Side-chain changes in a minibinder against a Ni,Fe-hydrogenase maturation factor

The starting design is a 68-residue helical minibinder that lays its second helix across a largely helical surface of the target, with support from its third helix. The target is a Ni,Fe-hydrogenase maturation factor from Thermoproteaceae, possibly a single domain of it. All structures and binding effects here come from computation on modelled interfaces, and none is measured.

Target sequence: MRVLVGYIGYLFKGDCAVGLRAGELLRGRGVEAVELSGDVFTMVDELMKLKPEKLILVGAAQRGRRPGAVEVYKFTPRSFGSPLEINDALRPSLEGRISLEDLLIGLSVLGRPTDEIYVVECEPPRPDPVVGLSPEGEKCAEELAKRAEELYVQA

Starting binder sequence: SLLDELEEEFPEKARVIRLLLRLFRFFKKRKDEEAVKYYAKNIKYYLKEFEDHEEVYEEILKELEENQ

Structure prediction before any mutation:
């Protein structure tokens, strides 16, 4: 079974870069982990070409949870009722550096390489427009890597 | 392009059509015939609001029907 970790992060928005750090840690542990970058169409296209049987997505997601909270779950595609609803959901991903949230919308709309998609995400403690992780962000990146590795070896 | 000209006059409507065209092209490349039909139908629906802009209307319509 081919298991792949896809990590995403934005270097210039503080702790929103935790996915990049987690990816670095995972690759240092021999995990097959790839950085996802570019627009949402490019990311989904690349994942479709890689054809993983199990996909583990790692990064920051701003959901209003406790700062640094880590959540692990199986991805379920979101349904959209109209092209206008899709447009509104995808528009942020076309106007800047895309986030994990944007990628999940793209996977819902554009398709998935597998039905076995798991998300390992954290609430970024400090998503300010600065370079570098806070101490809390570093701890979050370590937990992201730990939880993603646990899923990776369970295959 | 002609869609860029439309965007100056009708920026929000042009952005909707532009995204729908990206979706259409994405699914066409992947040969997902149901998705291609879905997005082509929706693009044609929104294009009716631009029938007075004949060049943009005709150019987009040609793309939707090319390779069918």
């Amino acid at each position: 079974m081919r298991v792949l970790v896809g990590y995403i992060g934005y270097l210039f928005k503080g702790d929103c870069a935790v996915g990049l750090r987690a990816g670095e840690l995972l690759r240092g542990r021999g995990v097959e982990a790839v950085e996802l970058s570019g627009d949402v169409f490019t990311m989904v296209d690349e994942l479709m070409k890689l054809k993983p049987e199990k996909l583990i997505l790692v990064g920051a997601a701003q959901r209003g949870r406790r700062p640094g909270a880590v959540e692990v779950y199986k991805f379920t595609p979101r349904s959209f009722g109209s092209p206008l609803e899709i447009n509104d959901a995808l528009r942020p991903s076309l106007e800047g550096r895309i986030s994990l949230e944007d990628l999940l919308i793209g996977l819902s709309v554009l398709g998935r390489p597998t039905d076995e998609i798991y998300v390992v995400e954290c609430e970024p403690p400090r998503p300010d427009p600065v370079v570098g992780l806070s101490p809390e962000g570093e701890k979050c990146a370590e937990e992201l890597a730990k939880r993603a590795e646990e899923l990776y070896v369970q295959a | 392009s002609l869609l860029d000209e439309l965007e100056e006059e009708f920026p929000e409507k042009a952005r909707v059509i532009r995204l729908l065209l990206r979706l259409f092209r994405f699914f066409k490349k992947r040969k997902d015939e149901e998705a291609v039909k879905y997005y082509a139908k929706n693009i044609k629906y929104y294009l009716k609001e631009f029938e007075d802009h004949e060049e943009v209307y005709e150019e987009i319509l040609k793309e939707l029907e090319e390779n069918q």

Along the binder's second helix, L19, L23, F26 and F27 cover a hydrophobic patch formed by target F41, L90, L94 and L110. Binder V16, L20, N42 and Y46 meet target P83 and L84. Binder R22 and R30 form salt bridges with target D39 and D45, while R15 lies near target R91. Each variant is made from, and compared with, the best design so far, called the template.

R30I replaces a binder arginine that pairs with target D45 and rests against M48. The variant should bind about as well as the template, which stays unchanged. Isoleucine only grazes target L110, and binder L19 loses its contact with target L94. The salt bridge appears dispensable, perhaps because an exposed ion pair gains little over contact with water.

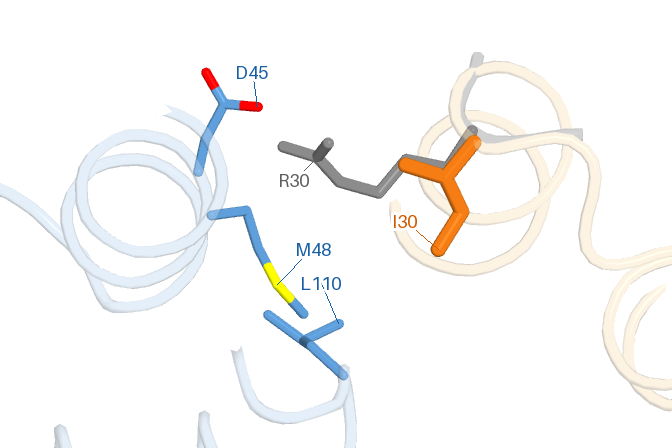
R30I near target D45, M48 and L110, with the old side chain in gray, the new one in orange and target residues in blue. Dashes in these pictures mark polar contacts in a single prediction; some don't hold up in repeat predictions, and the text doesn't count them.

R22S shortens the arginine that bridges to target D39 and lies against F41. Once it is introduced, the predicted interaction weakens. The variant cannot be placed reliably on the target, so its contacts are unknown. Serine has neither the charge nor the long aliphatic stem of arginine, and either loss could matter.

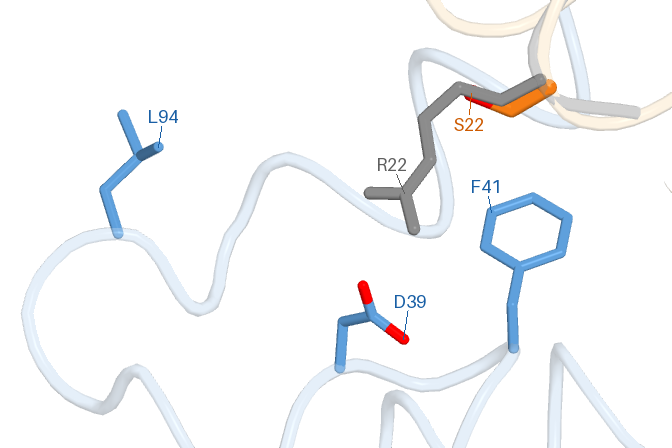
R22S with target D39, F41 and L94.

Y46T alters a tyrosine on the binder's third helix that leans on target L84. Under this mutation, predicted affinity moves downward. Threonine makes no lasting contact with the target, and binder V16 also loses L84. The short side chain probably leaves this hydrophobic edge poorly covered.

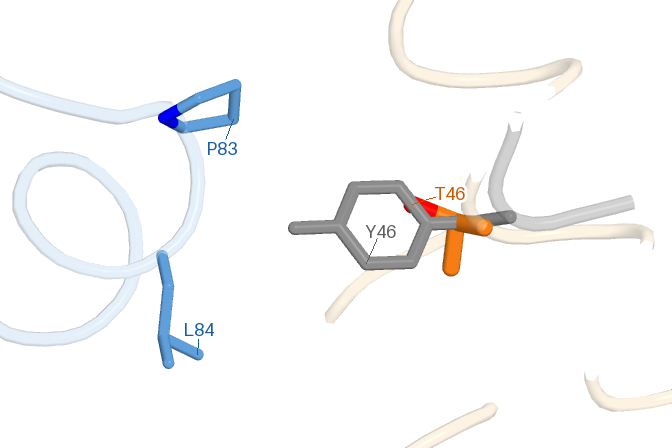
Y46T with target P83 and L84.

F26I exchanges the ring that touches target F41 and L110 for a branched aliphatic group. For this variant, predicted affinity falls sharply. No dependable bound arrangement emerges. Since isoleucine is also hydrophobic, the position seems to need the reach or flat shape of phenylalanine.

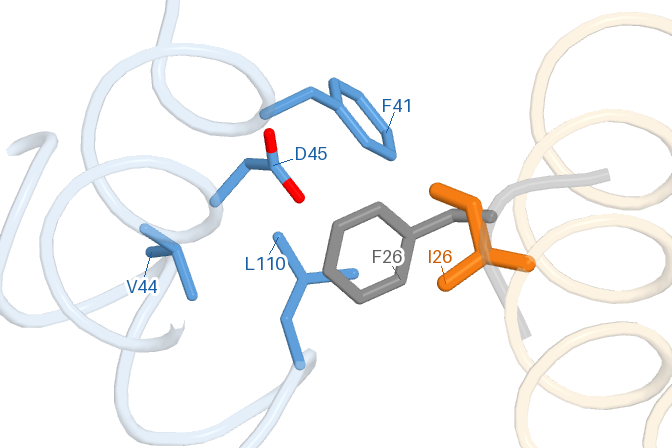
F26I with target F41, V44, D45 and L110.

R15F changes the binder arginine that sits close to the likewise positive target R91. The predicted verdict is stabilizing for binding, and R15F enters the template. The phenylalanine lies against target R91 and L94, although binder L20 loses touch with P83. The likely benefit is twofold: a repulsion disappears, and a nonpolar ring covers the leucine and the arginine's side chain.

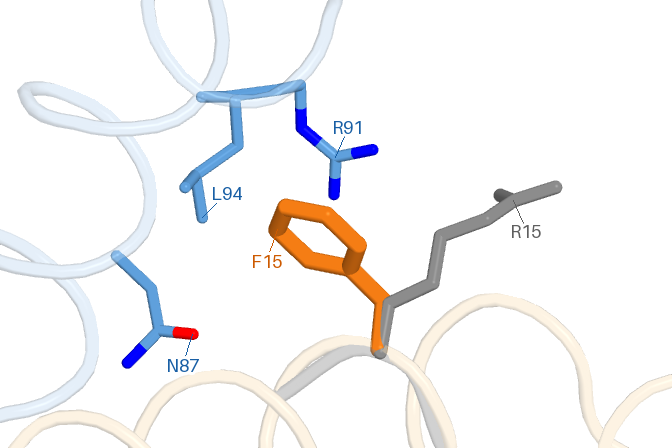
R15F with target N87, R91 and L94.

F26M puts a flexible chain in place of the ring contacting target F41 and L110. The variant should bind far less tightly than the template. Methionine still reaches both residues, and binder R30 gains a hydrogen bond to the backbone of target L110, so the contacts alone do not explain the drop. Taken with F26I, it suggests that a broad, rigid aromatic face matters here.

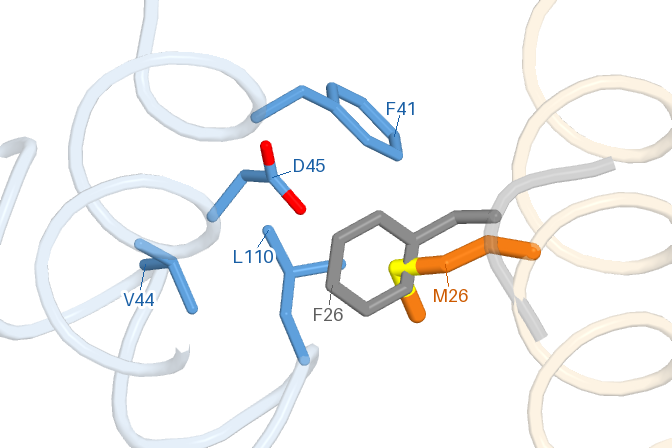
F26M with target F41, V44, D45 and L110.

F15Y adds a hydroxyl to the ring that now sits against target R91 and L94. With this mutation, the modelled interaction weakens, and F15 stays. Tyrosine keeps R91 but loses L94. Accommodating the polar hydroxyl may pull the ring away from the leucine.

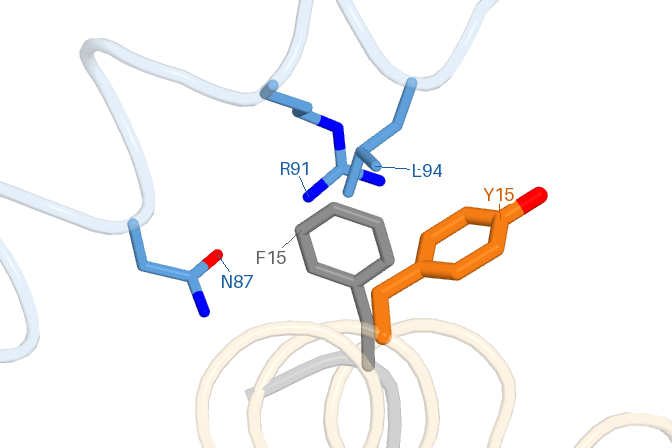
F15Y with target N87, R91 and L94.

L23N/F27L changes two binder residues, the leucine against target F41 and the phenylalanine against L110. Predicted affinity drops steeply. The modelling finds no trustworthy placement for the binder. A polar amide in a hydrophobic patch is a plausible cause, but so is the smaller side chain at position 27, and this variant cannot separate them.

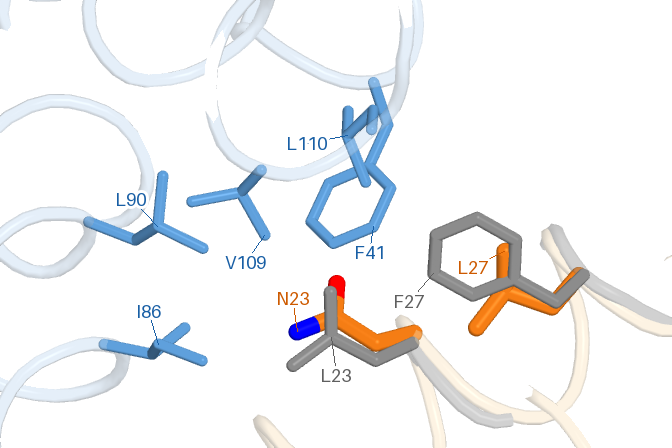
L23N/F27L, laid onto the template's pose, with target F41, I86, L90, V109 and L110.

R22Y substitutes an aromatic ring for the arginine that contacts target D39 and F41. Relative to the template, computed affinity falls a long way. Tyrosine touches F41 and L94 but gives up the salt bridge, and binder V16 loses a contact it had with target N87. As serine also fares poorly, the inference is that this spot beside an aspartate prefers a long, flexible, positive side chain.

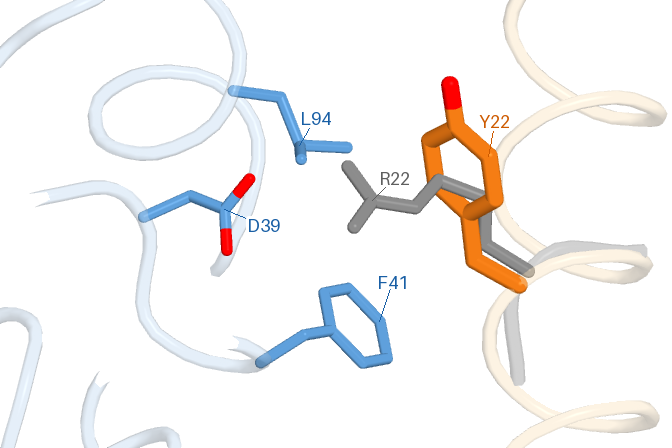
R22Y with target D39, F41 and L94.

V16F enlarges a valine that, in the template, touches target L84 and N87. The change is predicted to stabilize binding and is carried forward alongside R15F. Phenylalanine keeps both contacts and extends to P83, while binder Y46 loses L84. The ring probably fills space that valine leaves open, and it may take over some of the tyrosine's role in covering L84.

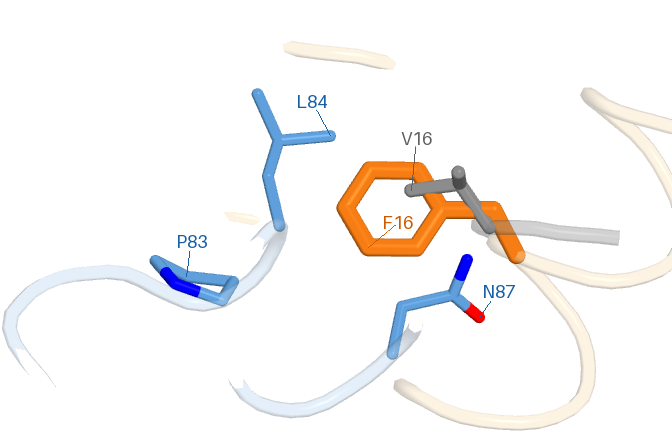
V16F with target P83, L84 and N87.

E12D shortens a binder glutamate that forms a salt bridge with target R91 in the current template. The variant should bind as well as the template, and it is not adopted. Aspartate keeps the bridge, and binder R30 regains its pairing with target D45. The flexible target arginine can presumably meet an acid of either length.

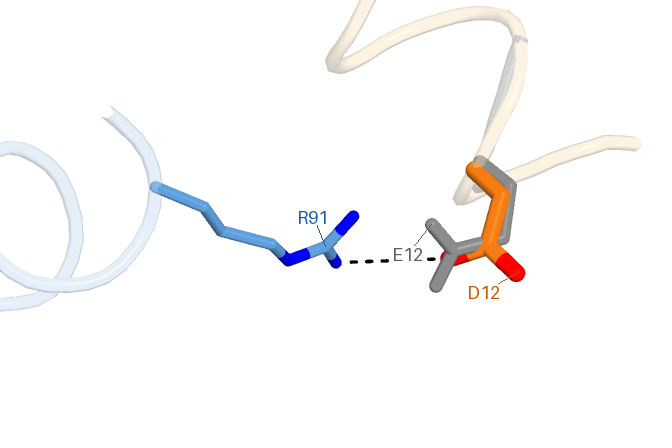
E12D with target R91.

L23I/R30Y changes the leucine against target F41 together with the arginine that, in the template, touches M48 and hydrogen-bonds to the L110 backbone. With both in place, the predicted interaction strengthens, and the pair joins the template. I23 reaches L110 as well as F41, and Y30 hydrogen-bonds to D45 while staying against M48. Binder F26 also gains target V44 and D45, and binder L20 recovers P83. The helix seems to seat more closely, though neither mutation can be credited alone.

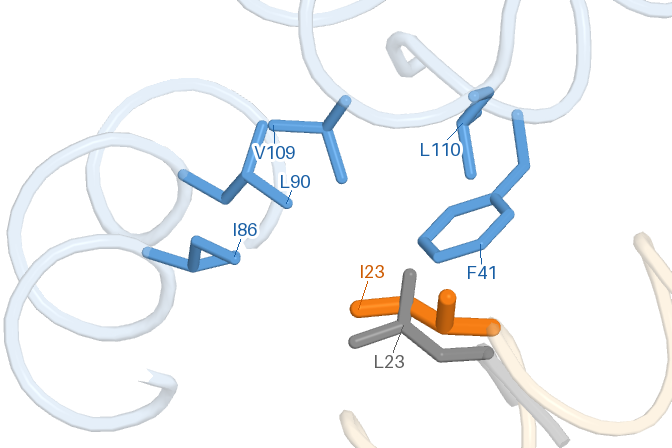
L23I with target F41, I86, L90, V109 and L110.

A35K/Y39F alters the binder's third helix, where A35 has no consistent target partner and Y39 only brushes target I86 and V109. Under these mutations, predicted affinity hardly moves, and the template stands. K35 makes no regular contact, F39 settles against I86, and binder Y30 adds a hydrogen bond to the backbone of target D45. These added contacts may be too peripheral to count.

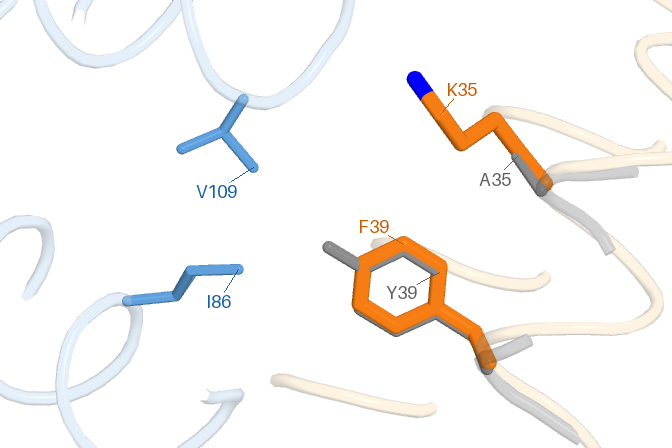
A35K/Y39F with target I86 and V109.

A35K alone replaces the same alanine, which lies clear of the target. Expected affinity stays level, so the alanine is kept. The lysine also finds no partner, probably remaining in solvent. Read with the preceding variant, this suggests that Y39F is close to neutral too.

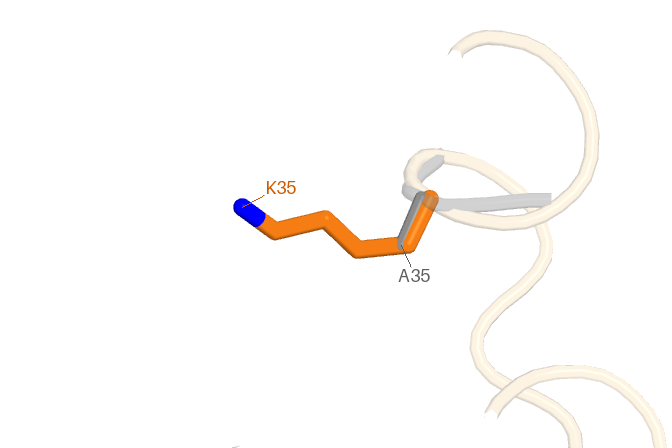
A35K, with no target residue close enough to be drawn.

F16L/E49D trims the ring that spans target P83, L84 and N87 and shortens a binder glutamate with no regular target contact. The combination is predicted to be neutral for binding and is not taken up. L16 holds L84 and N87 but loses P83, D49 stays off the target, and binder Y39 gains I86. Position 16 may simply need a hydrophobic group larger than valine, although leucine is seen only together with E49D.

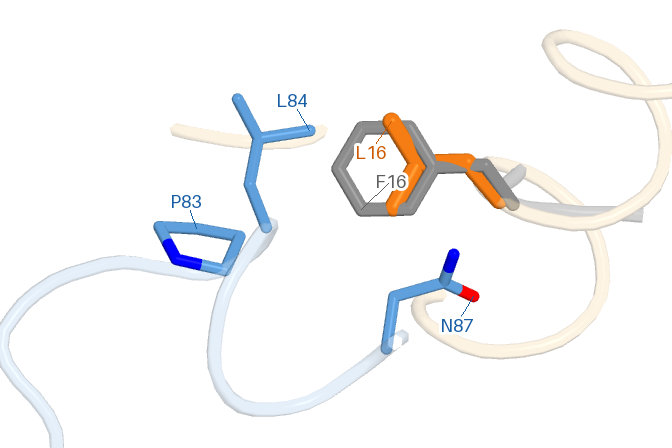
F16L with target P83, L84 and N87.

L20V/Y30E changes the leucine against target P83 and the tyrosine that hydrogen-bonds to D45 and touches M48. This variant should bind less tightly than the template. V20 scarcely reaches P83, and E30 brings a negative charge close to D45. Binder Y46 loses the contact it has come to make with P83, and binder K29 is no longer near the similarly charged target K49. Repulsion at D45 and thinner coverage of P83 are both plausible causes, and their shares are unknown.

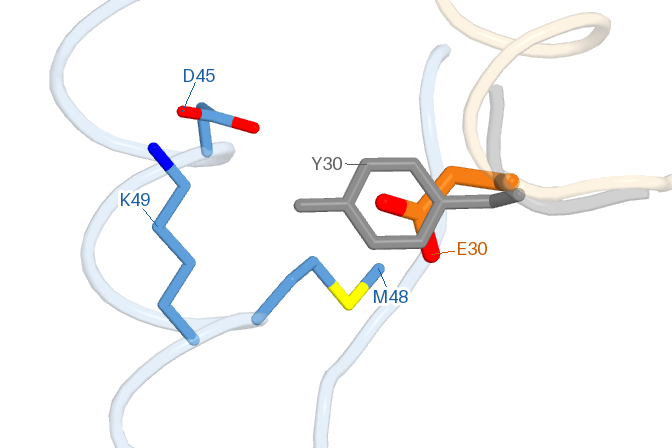
Y30E with target D45, M48 and K49.

R22K swaps the arginine at target D39 and F41 for the other long basic residue. The modelled interaction persists essentially unaltered, and arginine is retained. Lysine lies against F41 without forming the salt bridge. Set beside the serine and tyrosine variants, this suggests that a flexible stem over F41 with positive charge in the vicinity is enough, even without a direct bond to D39.

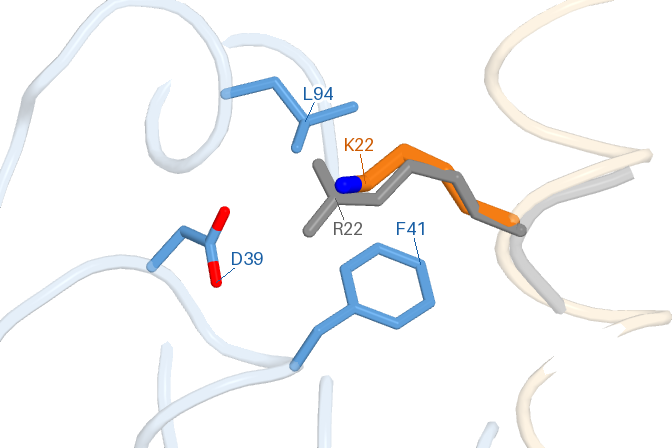
R22K with target D39, F41 and L94.

E33K reverses the charge of a third-helix binder residue that does not engage the target. Predicted affinity remains about where it was, and the template is unchanged. The lysine makes no stable contact either, so the position is probably too remote for its charge to matter.

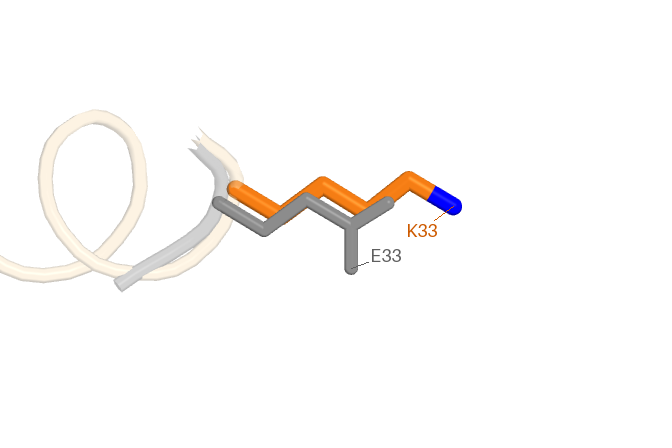
E33K, with no target residue close enough to be drawn.

The best design overall is R15F/V16F/L23I/R30Y. It is predicted to bind far better than the starting design, and its interface is modelled with confidence.

Final binder sequence: SLLDELEEEFPEKAFFIRLLLRIFRFFKKYKDEEAVKYYAKNIKYYLKEFEDHEEVYEEILKELEENQ

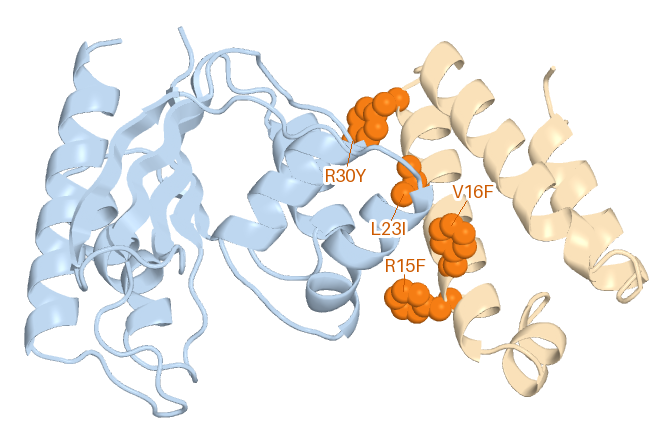
The whole final complex, with the target in pale blue, the binder in pale orange and the side chains that differ from the start as orange spheres.

For this target, the predictions favor a helix with a continuous hydrophobic face. At its center, binder L19, I23, F26 and F27 cover target F41, L90, L94 and L110, with F26 extending to V44 and D45. Position 26 favors phenylalanine strongly over isoleucine or methionine. Positions 23 and 27 are best kept hydrophobic and bulky, though the evidence comes from paired mutations. At one end, position 15 favors phenylalanine against target R91 and L94, and position 16 favors phenylalanine, or possibly leucine, against L84 and N87. Binder L20, N42 and Y46 cover target P83.

Around that face, the predictions favor arginine or lysine at binder position 22, near target D39, and accept either acid at position 12, opposite R91. Tyrosine at position 30 suits D45 and M48, at least in company with I23. Binder positions 33 and 35 tolerate lysine without predicted gain. The changes to avoid are arginine or tyrosine at 15, serine or tyrosine at 22, loss of the ring at 26, a short side chain at 46 and, less certainly, an acid at 30 or a smaller residue at 20.